Scientist: How does a binder cover exposed hydrophobic side chains while also satisfying the charges and backbone groups around them? That is the problem at this site on a TIR domain-containing protein from flowering plants (Mesangiospermae).

The target is: MQRVLSTTTTAVAAVAAAAGTNIVRSSVSREMSGIRPRTWDVFINHRGVDTKRTIASLLYDRLTQLNLRPFLDNRSMEPGEQLVQSIASAIGSCKVGVALFSPRYSESYFCLQELALMVEAKKKVIPIFFDVKPSDLRAMACAAGCPPKEMLRFRRALEEASYTVGLTFDSTSGNWSDLVKTATDIIVKNMRVEESKGACTLRRTILHSID

The starting minibinder, 94 residues long, is: GAEELVDRLFAVAARLKASRGESEADRKELARLLKELFELDPDALIRRLNSPDMSEDERDDFFFAFRSAEDRGEINLEKQARKIVEYFSRFFPQ

Modelled complex:
């Protein structure tokens, strides 16, 4: 347990060392505030098999074209970077999160963990309901392999997202270009709000009650 | 044996990390090895991951490879993956 936590904290220190400071294992926890090697604008959370990686890739490319820095799975990692550090750093520094919910989303431990971390870090999370309804999130069974202690965290995160105003999309009849454009506009708008005053967390609105 | 399967699994994980998770063949090979390993000796992988000789780079190779395959639906979070997920949870912040 201790070495596991130290390893994660040491990994954050290694990122700081790559930015010109070699902060070793023993003092890393206080260094979270001092590490600034990379900032991310948007954290994109999705279950690739459900989204066919199309919507996530299109959104990533569009945000990059606007000179923003989206984090999307392995695309956003450089050689030598470690997974847990990259996820923690991206979530900790992002201005907004985007959760692409899909029919089998809750079968992914990493999707649930990333969502929970964003919610616990009080990030503005913009939900996109891809072939699901907000109410479906409350009924989703968390993956059978999830540790019991974390199931409560995951259910809380899914429930909060189910009450958040977002976009809905039907992949069989919807216009993909319109989805990407609309999502991008909403992301940029929320980023600007977060940059200027950072007060948009109160906009955790009850979206699912419209269903 | 089980130890040979674990050795091959980490070799695949290293290749998959080097390809940034993009090799479909390696993702499927990882999933096949995991299934075979859990049928043969369900504790062998966790013993290796908990070994004092496990390097941080090897562990990260496995984390990256596993996440890449999980995202593509190659690995399900069922009984056979539960021990791996429990191991991962130790590394994420509260």
């Amino acid at each position: 347990m201790q070495r596991v936590l130290s390893t994660t904290t040491t990994a954050v220190a290694a990122v700081a060392a790559a930015a010109g400071t070699n902060i070793v294992r023993s003092s890393v926890s206080r260094e979270m505030s001092g590490i600034r090697p990379r900032t991310w604008d948007v954290f994109i959370n999705h279950r690739g098999v459900d989204t066919k990686r199309t919507i996530a890739s299109l959104l990533y490319d569009r945000l990059t074209q606007l000179n923003l820095r989206p984090f999307l799975d392995n695309r956003s990692m450089e050689p030598g970077e470690q997974l847990v550090q990259s996820i923690a750093s991206a979530i900790g520094s992002c201005k907004v999160g985007v959760a692409l919910f899909s029919p089998r989303y809750s079968e992914s431990y990493f999707c649930l963990q990333e969502l929970a971390l964003m919610v616990e870090a009080k990030k503005k999370v913009i939900p996109i309901f891809f072939d699901v309804k907000p109410s479906d999130l409350r009924a989703m069974a968390c993956a059978a392999g999830c540790p019991p202690k974390e199931m409560l965290r995951f259910r809380r995160a899914l429930e909060e997202a189910s009450y958040t105003v977002g976009l809905t999309f039907d992949s069989t009849s919807g216009n993909w270009s319109d989805l990407v454009k609309t999502a991008t506009d909403i992301i940029v708008k929320n980023m600007r709000v977060e940059e200027s005053k950072g007060a948009c967390t109160l906009r955790r609105t009850i979206l699912h009650s419209i269903d | 044996g089980a130890e040979e399967l674990v050795d091959r699994l980490f070799a695949v994980a290293a290749r998959l990390k080097a390809s940034r998770g993009e090799s479909e063949a390696d993702r499927k090979e990882l999933a096949r090895l995991l299934k075979e390993l859990f049928e043969l000796d369900p504790d062998a992988l966790i013993r290796r991951l908990n070994s004092p000789d496990m390097s941080e780079d090897e562990r990260d190779d496995f984390f990256f490879a596993f996440r890449s395959a999980e995202d593509r639906g190659e690995i399900n979070l069922e009984k056979q993956a539960r021990k791996i997920v429990e191991y991962f949870s130790r590394f994420f912040p509260q």

Colleague: Every structure and outcome here comes from computational prediction, with nothing measured in a lab.

Scientist: Is the binder mutant Arg67→Glu + Leu77→Phe a weaker or stronger partner for the target?

Colleague: Far weaker, the prediction suggests, with no reliable pose. In binder helix 4, Arg67 lies against target Leu83, Ile87 and Phe110 and forms a salt bridge with Glu114, while loop residue Leu77 touches target Tyr109. Glutamate may repel Glu114, but this pair cannot separate the substitutions.

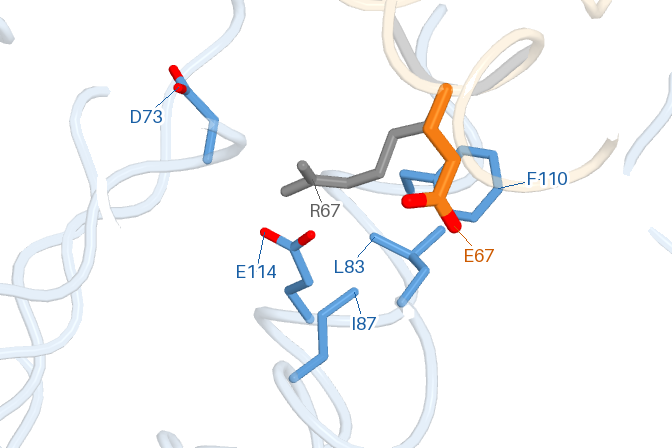
Arg67→Glu overlaid on the earlier pose, with the old side chain gray, the new one orange, and target residues including Phe110 and Glu114 blue. The close-ups each come from a single predicted structure, whose polar contacts are dashed; the text goes by what most predictions agree on, which may be fewer bonds.

Scientist: What's the likely effect of Arg72→Gln + Val85→Met?

Colleague: Likely a large loss in binding. Arg72, in helix 4, sits against the target's like-charged Arg53, and Val85, in helix 5, meets target Tyr109 and Pro147. The mutant has no dependable pose to show which change is responsible.

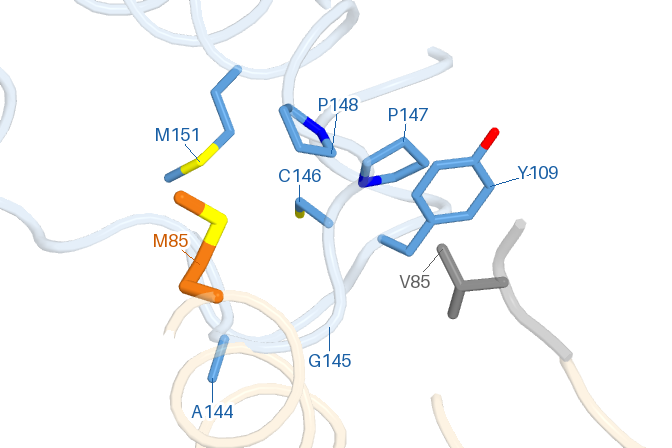
Val85→Met overlaid on the earlier pose, near target Tyr109 and Pro147.

Scientist: Will Val85→Arg let the binder engage the target more strongly?

Colleague: No, much less strongly, by prediction, and its placement is uncertain. The target rings that valine touches probably make poor surroundings for a charge.

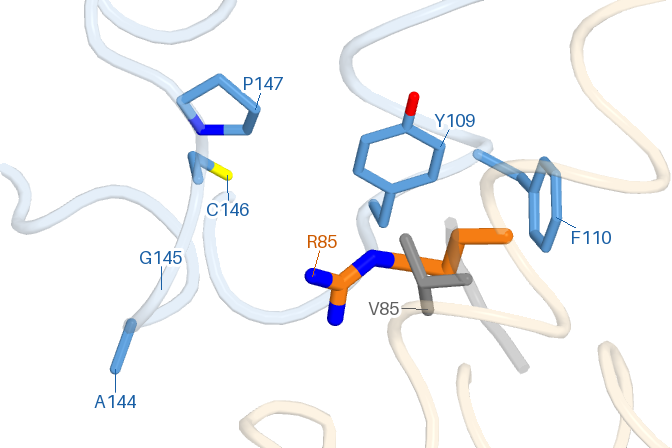
Val85→Arg with target Tyr109, Phe110 and Pro147.

Scientist: Is the Phe66→Leu mutant a weaker or stronger partner?

Colleague: Far weaker, as modelled, with no convincing pose. Phe66, in helix 4, rests on target Phe110. Leucine could alter that contact or the binder's own packing, so the cause stays open.

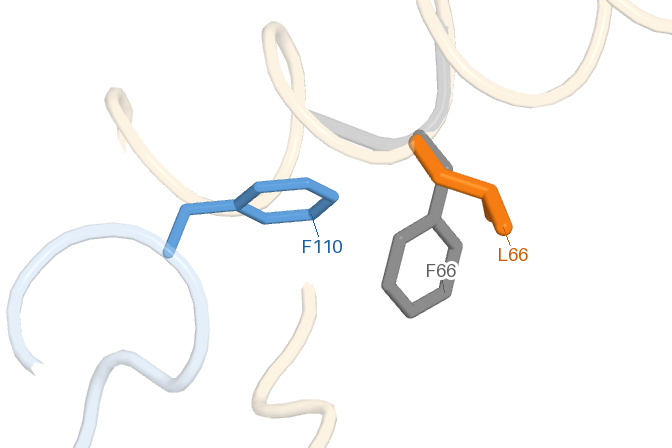
Phe66→Leu overlaid on the earlier pose, beside target Phe110.

Scientist: What's the likely effect of Arg20→Leu + Asn76→His, both in loops?

Colleague: Likely no real change, so neither is kept. Position 20 retains its backbone hydrogen bond to target Asn74 and trades a bond to Met77's backbone for packing against Glu78 and Pro79, perhaps an even exchange. Position 76 has no consistent contact either way. Binder Phe66 also loses touch with target Phe110, and binder Arg67 with Ile87.

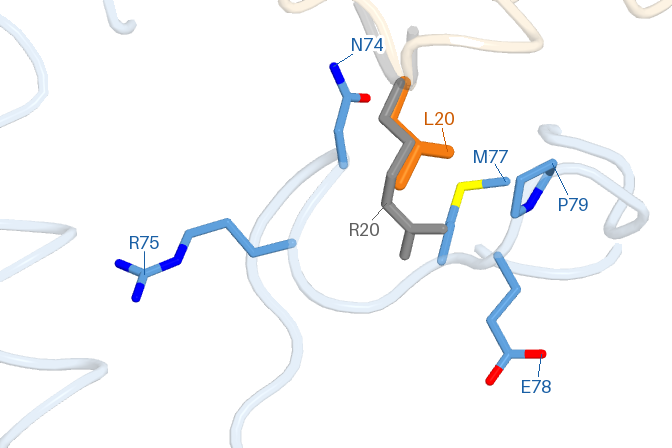
Arg20→Leu with target Asn74, Met77, Glu78 and Pro79.

Scientist: Will Phe64→Tyr + Phe88→Pro make the binder engage more strongly?

Colleague: No, predicted binding falls sharply, and no clear pose emerges. Phe64, in helix 4, covers target Asn74 and Met77, while Phe88 meets target Phe110. Proline removes an aromatic ring and may disrupt helix 5, though tyrosine's hydroxyl could contribute too.

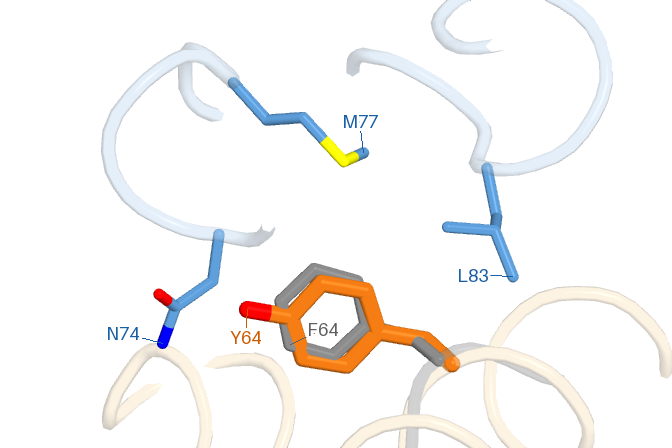
Phe64→Tyr overlaid on the earlier pose, near target Asn74, Met77 and Leu83.

Scientist: Is Arg82→Ile weaker or stronger?

Colleague: Apparently neither, in the prediction, so the starting design remains the running best. This helix 5 position still touches target Gly145 but loses its hydrogen bond to Ala144's backbone. Shifts elsewhere may compensate: binder Lys17 gains contact with target Pro79, and binder Glu70 exchanges a bond to target Tyr109 for a backbone bond to Arg47.

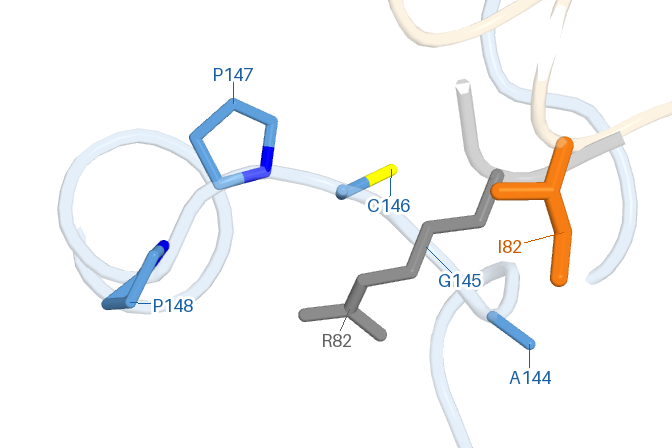
Arg82→Ile with target Ala144, Gly145 and Pro147.

Scientist: What's the likely effect of Arg67→Tyr?

Colleague: Likely a large loss in binding, without a trustworthy pose. Tyrosine offers nonpolar surface but cannot replace the salt bridge to target Glu114. Both replacements tried here remove the positive charge, suggesting that it matters.

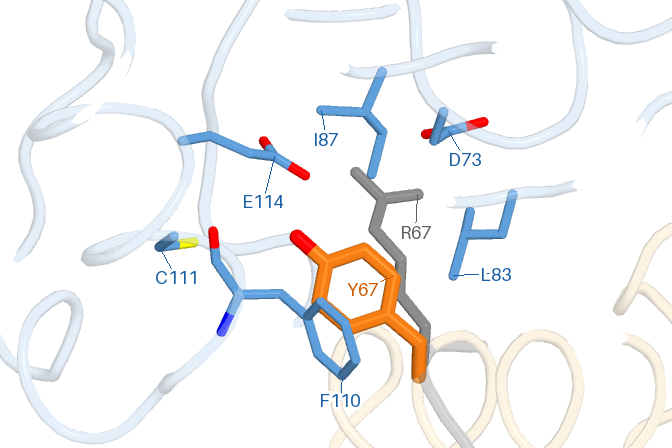
Arg67→Tyr overlaid on the earlier pose, near target Ile87, Phe110 and Glu114.

Scientist: Will Leu77→Phe alone let the binder engage more strongly?

Colleague: Yes, more strongly, as computed, and it becomes the running best. Leucine touches only target Tyr109, whereas the broader ring also reaches Glu107 and Ser108, plausibly filling spare room. This points to Arg67→Glu as the trouble in the earlier pair.

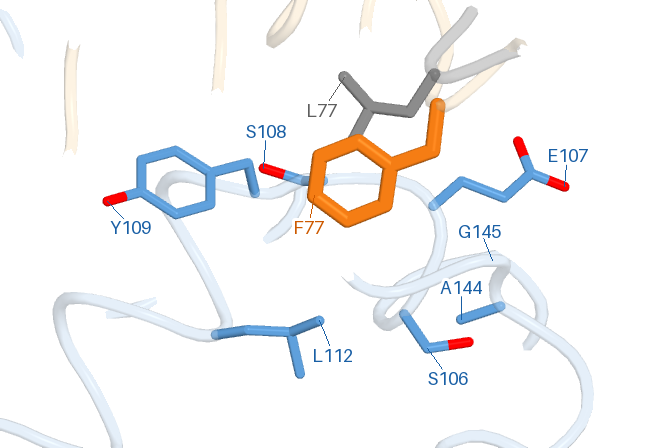
Leu77→Phe with target Glu107, Ser108 and Tyr109.

Scientist: With Phe77 carried forward, is Arg82→Glu a weaker or stronger partner?

Colleague: Much weaker, it appears from the prediction, with no settled pose. Arg82 now only grazes target Gly145, so lost contacts explain little. Since isoleucine is tolerated in the starting design, the negative charge may be the problem.

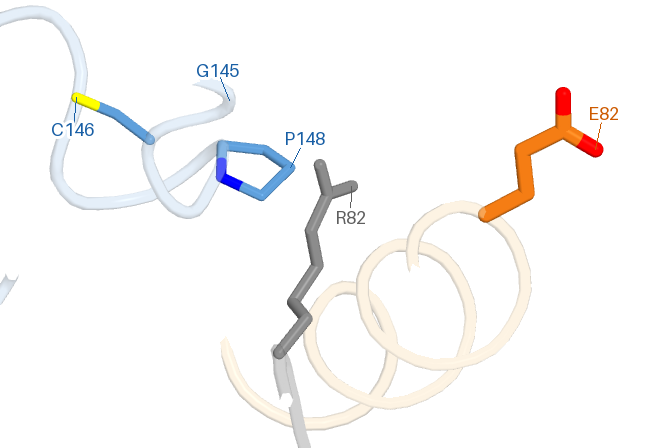
Arg82→Glu overlaid on the earlier pose, near target Gly145, Cys146 and Pro148.

Scientist: What's the likely effect of Phe91→Leu?

Colleague: Likely a steep drop in binding, leaving the pose uncertain. Phe91, in helix 5, leans on target Val84. Leucine is also hydrophobic, so the ring's reach or shape probably counts.

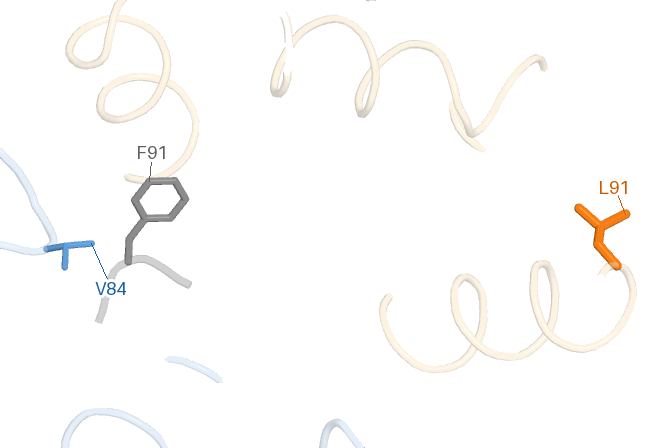
Phe91→Leu overlaid on the earlier pose, beside target Val84.

Scientist: Will Phe92→Ser make the binder engage more strongly?

Colleague: No, it is expected to engage far less strongly, and it cannot be placed reliably. From its loop, Phe92 covers target Val84, Ile87, Tyr109, Phe110, Gln113 and Leu117. Small, polar serine would presumably leave this largely hydrophobic patch bare.

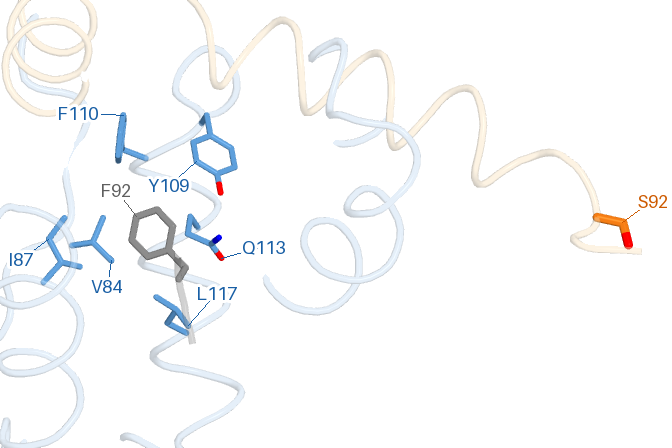
Phe92→Ser overlaid on the earlier pose, near target Val84, Phe110 and Leu117.

Scientist: Is the Glu70→Phe mutant weaker or stronger?

Colleague: Far weaker, as modelled. Glu70, in helix 4, hydrogen-bonds to target Ser108 and the backbone of Tyr109 and Phe110. A phenyl ring cannot replace those bonds, which may be why the pose changes and Phe70 finds no lasting contact.

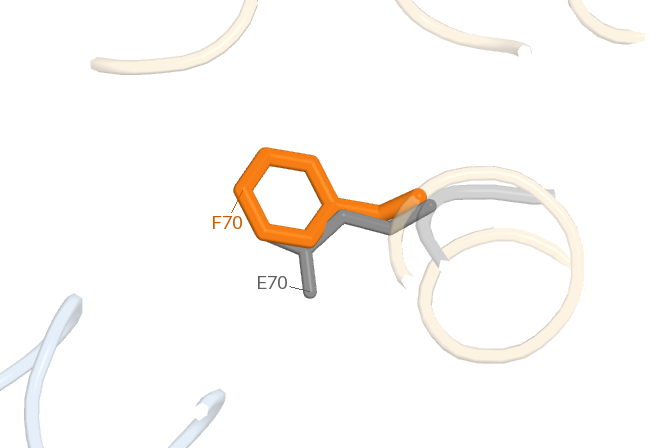
Glu70→Phe with the old binder overlaid on the new pose and no target residue near enough to draw.

Scientist: What's the likely effect of Arg72→Glu?

Colleague: Likely a gain in binding, making this the running best. Arg72 only brushes target Val49, whereas glutamate forms salt bridges with target Lys52 and Arg53, so complementary charge probably helps. Binder Phe77 also gains a backbone bond with target Glu107 and packing against Cys146 and Phe154, although binder Phe66 and Ser68 lose their contacts with Phe110 and Asn74, respectively.

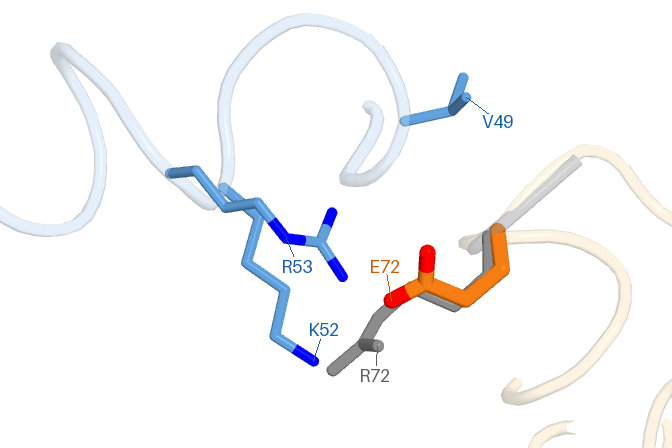
Arg72→Glu with target Val49, Lys52 and Arg53.

Scientist: Will adding Lys79→Pro + Val85→Phe let the binder engage more strongly?

Colleague: Yes, more strongly, by prediction, and both are kept. Early in helix 5, Pro79 settles against target Ala144, which lysine hardly reaches. Phe85 retains valine's partners, target Tyr109 and Pro147, whose rings may suit an aromatic neighbour. Binder Phe63 gains contact with target Leu83, and binder Arg82 bonds to Ala144's backbone again. Neither substitution can be credited alone.

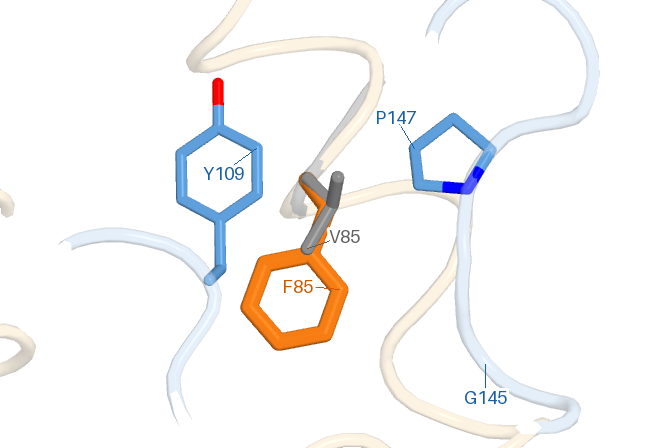
Val85→Phe with target Tyr109, Gly145 and Pro147.

Scientist: Which design is best overall?

Colleague: The one carrying Arg72→Glu + Leu77→Phe + Lys79→Pro + Val85→Phe. Its predicted binding is far better than the starting design's, and its interface is modelled with confidence.

Its sequence is: GAEELVDRLFAVAARLKASRGESEADRKELARLLKELFELDPDALIRRLNSPDMSEDERDDFFFAFRSAEDEGEINFEPQARKIFEYFSRFFPQ

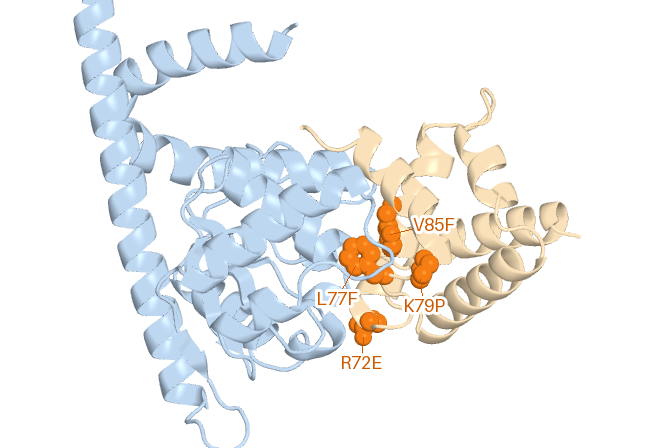
The whole final complex, with the target pale blue, the binder pale orange and the substituted side chains as orange spheres.

Scientist: So what does this target want from a binder?

Colleague: The predictions favor aromatic cover for its hydrophobic surface: binder Phe77 around target Glu107 to Tyr109, Phe91 on Val84, and Phe92 across Val84, Phe110 and Leu117. With support only from paired substitutions, they also favor Pro79 with Phe85, and keeping Phe64 and Phe88.

Along helix 4 they favor matched polar groups: Arg67 for target Glu114, Glu70 for target Ser108 and the adjoining backbone, and Glu72 for target Lys52 and Arg53.

They argue against arginine at binder position 85, glutamate at 82, replacing Arg67 or Glu70, and shrinking Phe91 or Phe92. They also favor keeping Phe66, even though its contact with the target seems dispensable.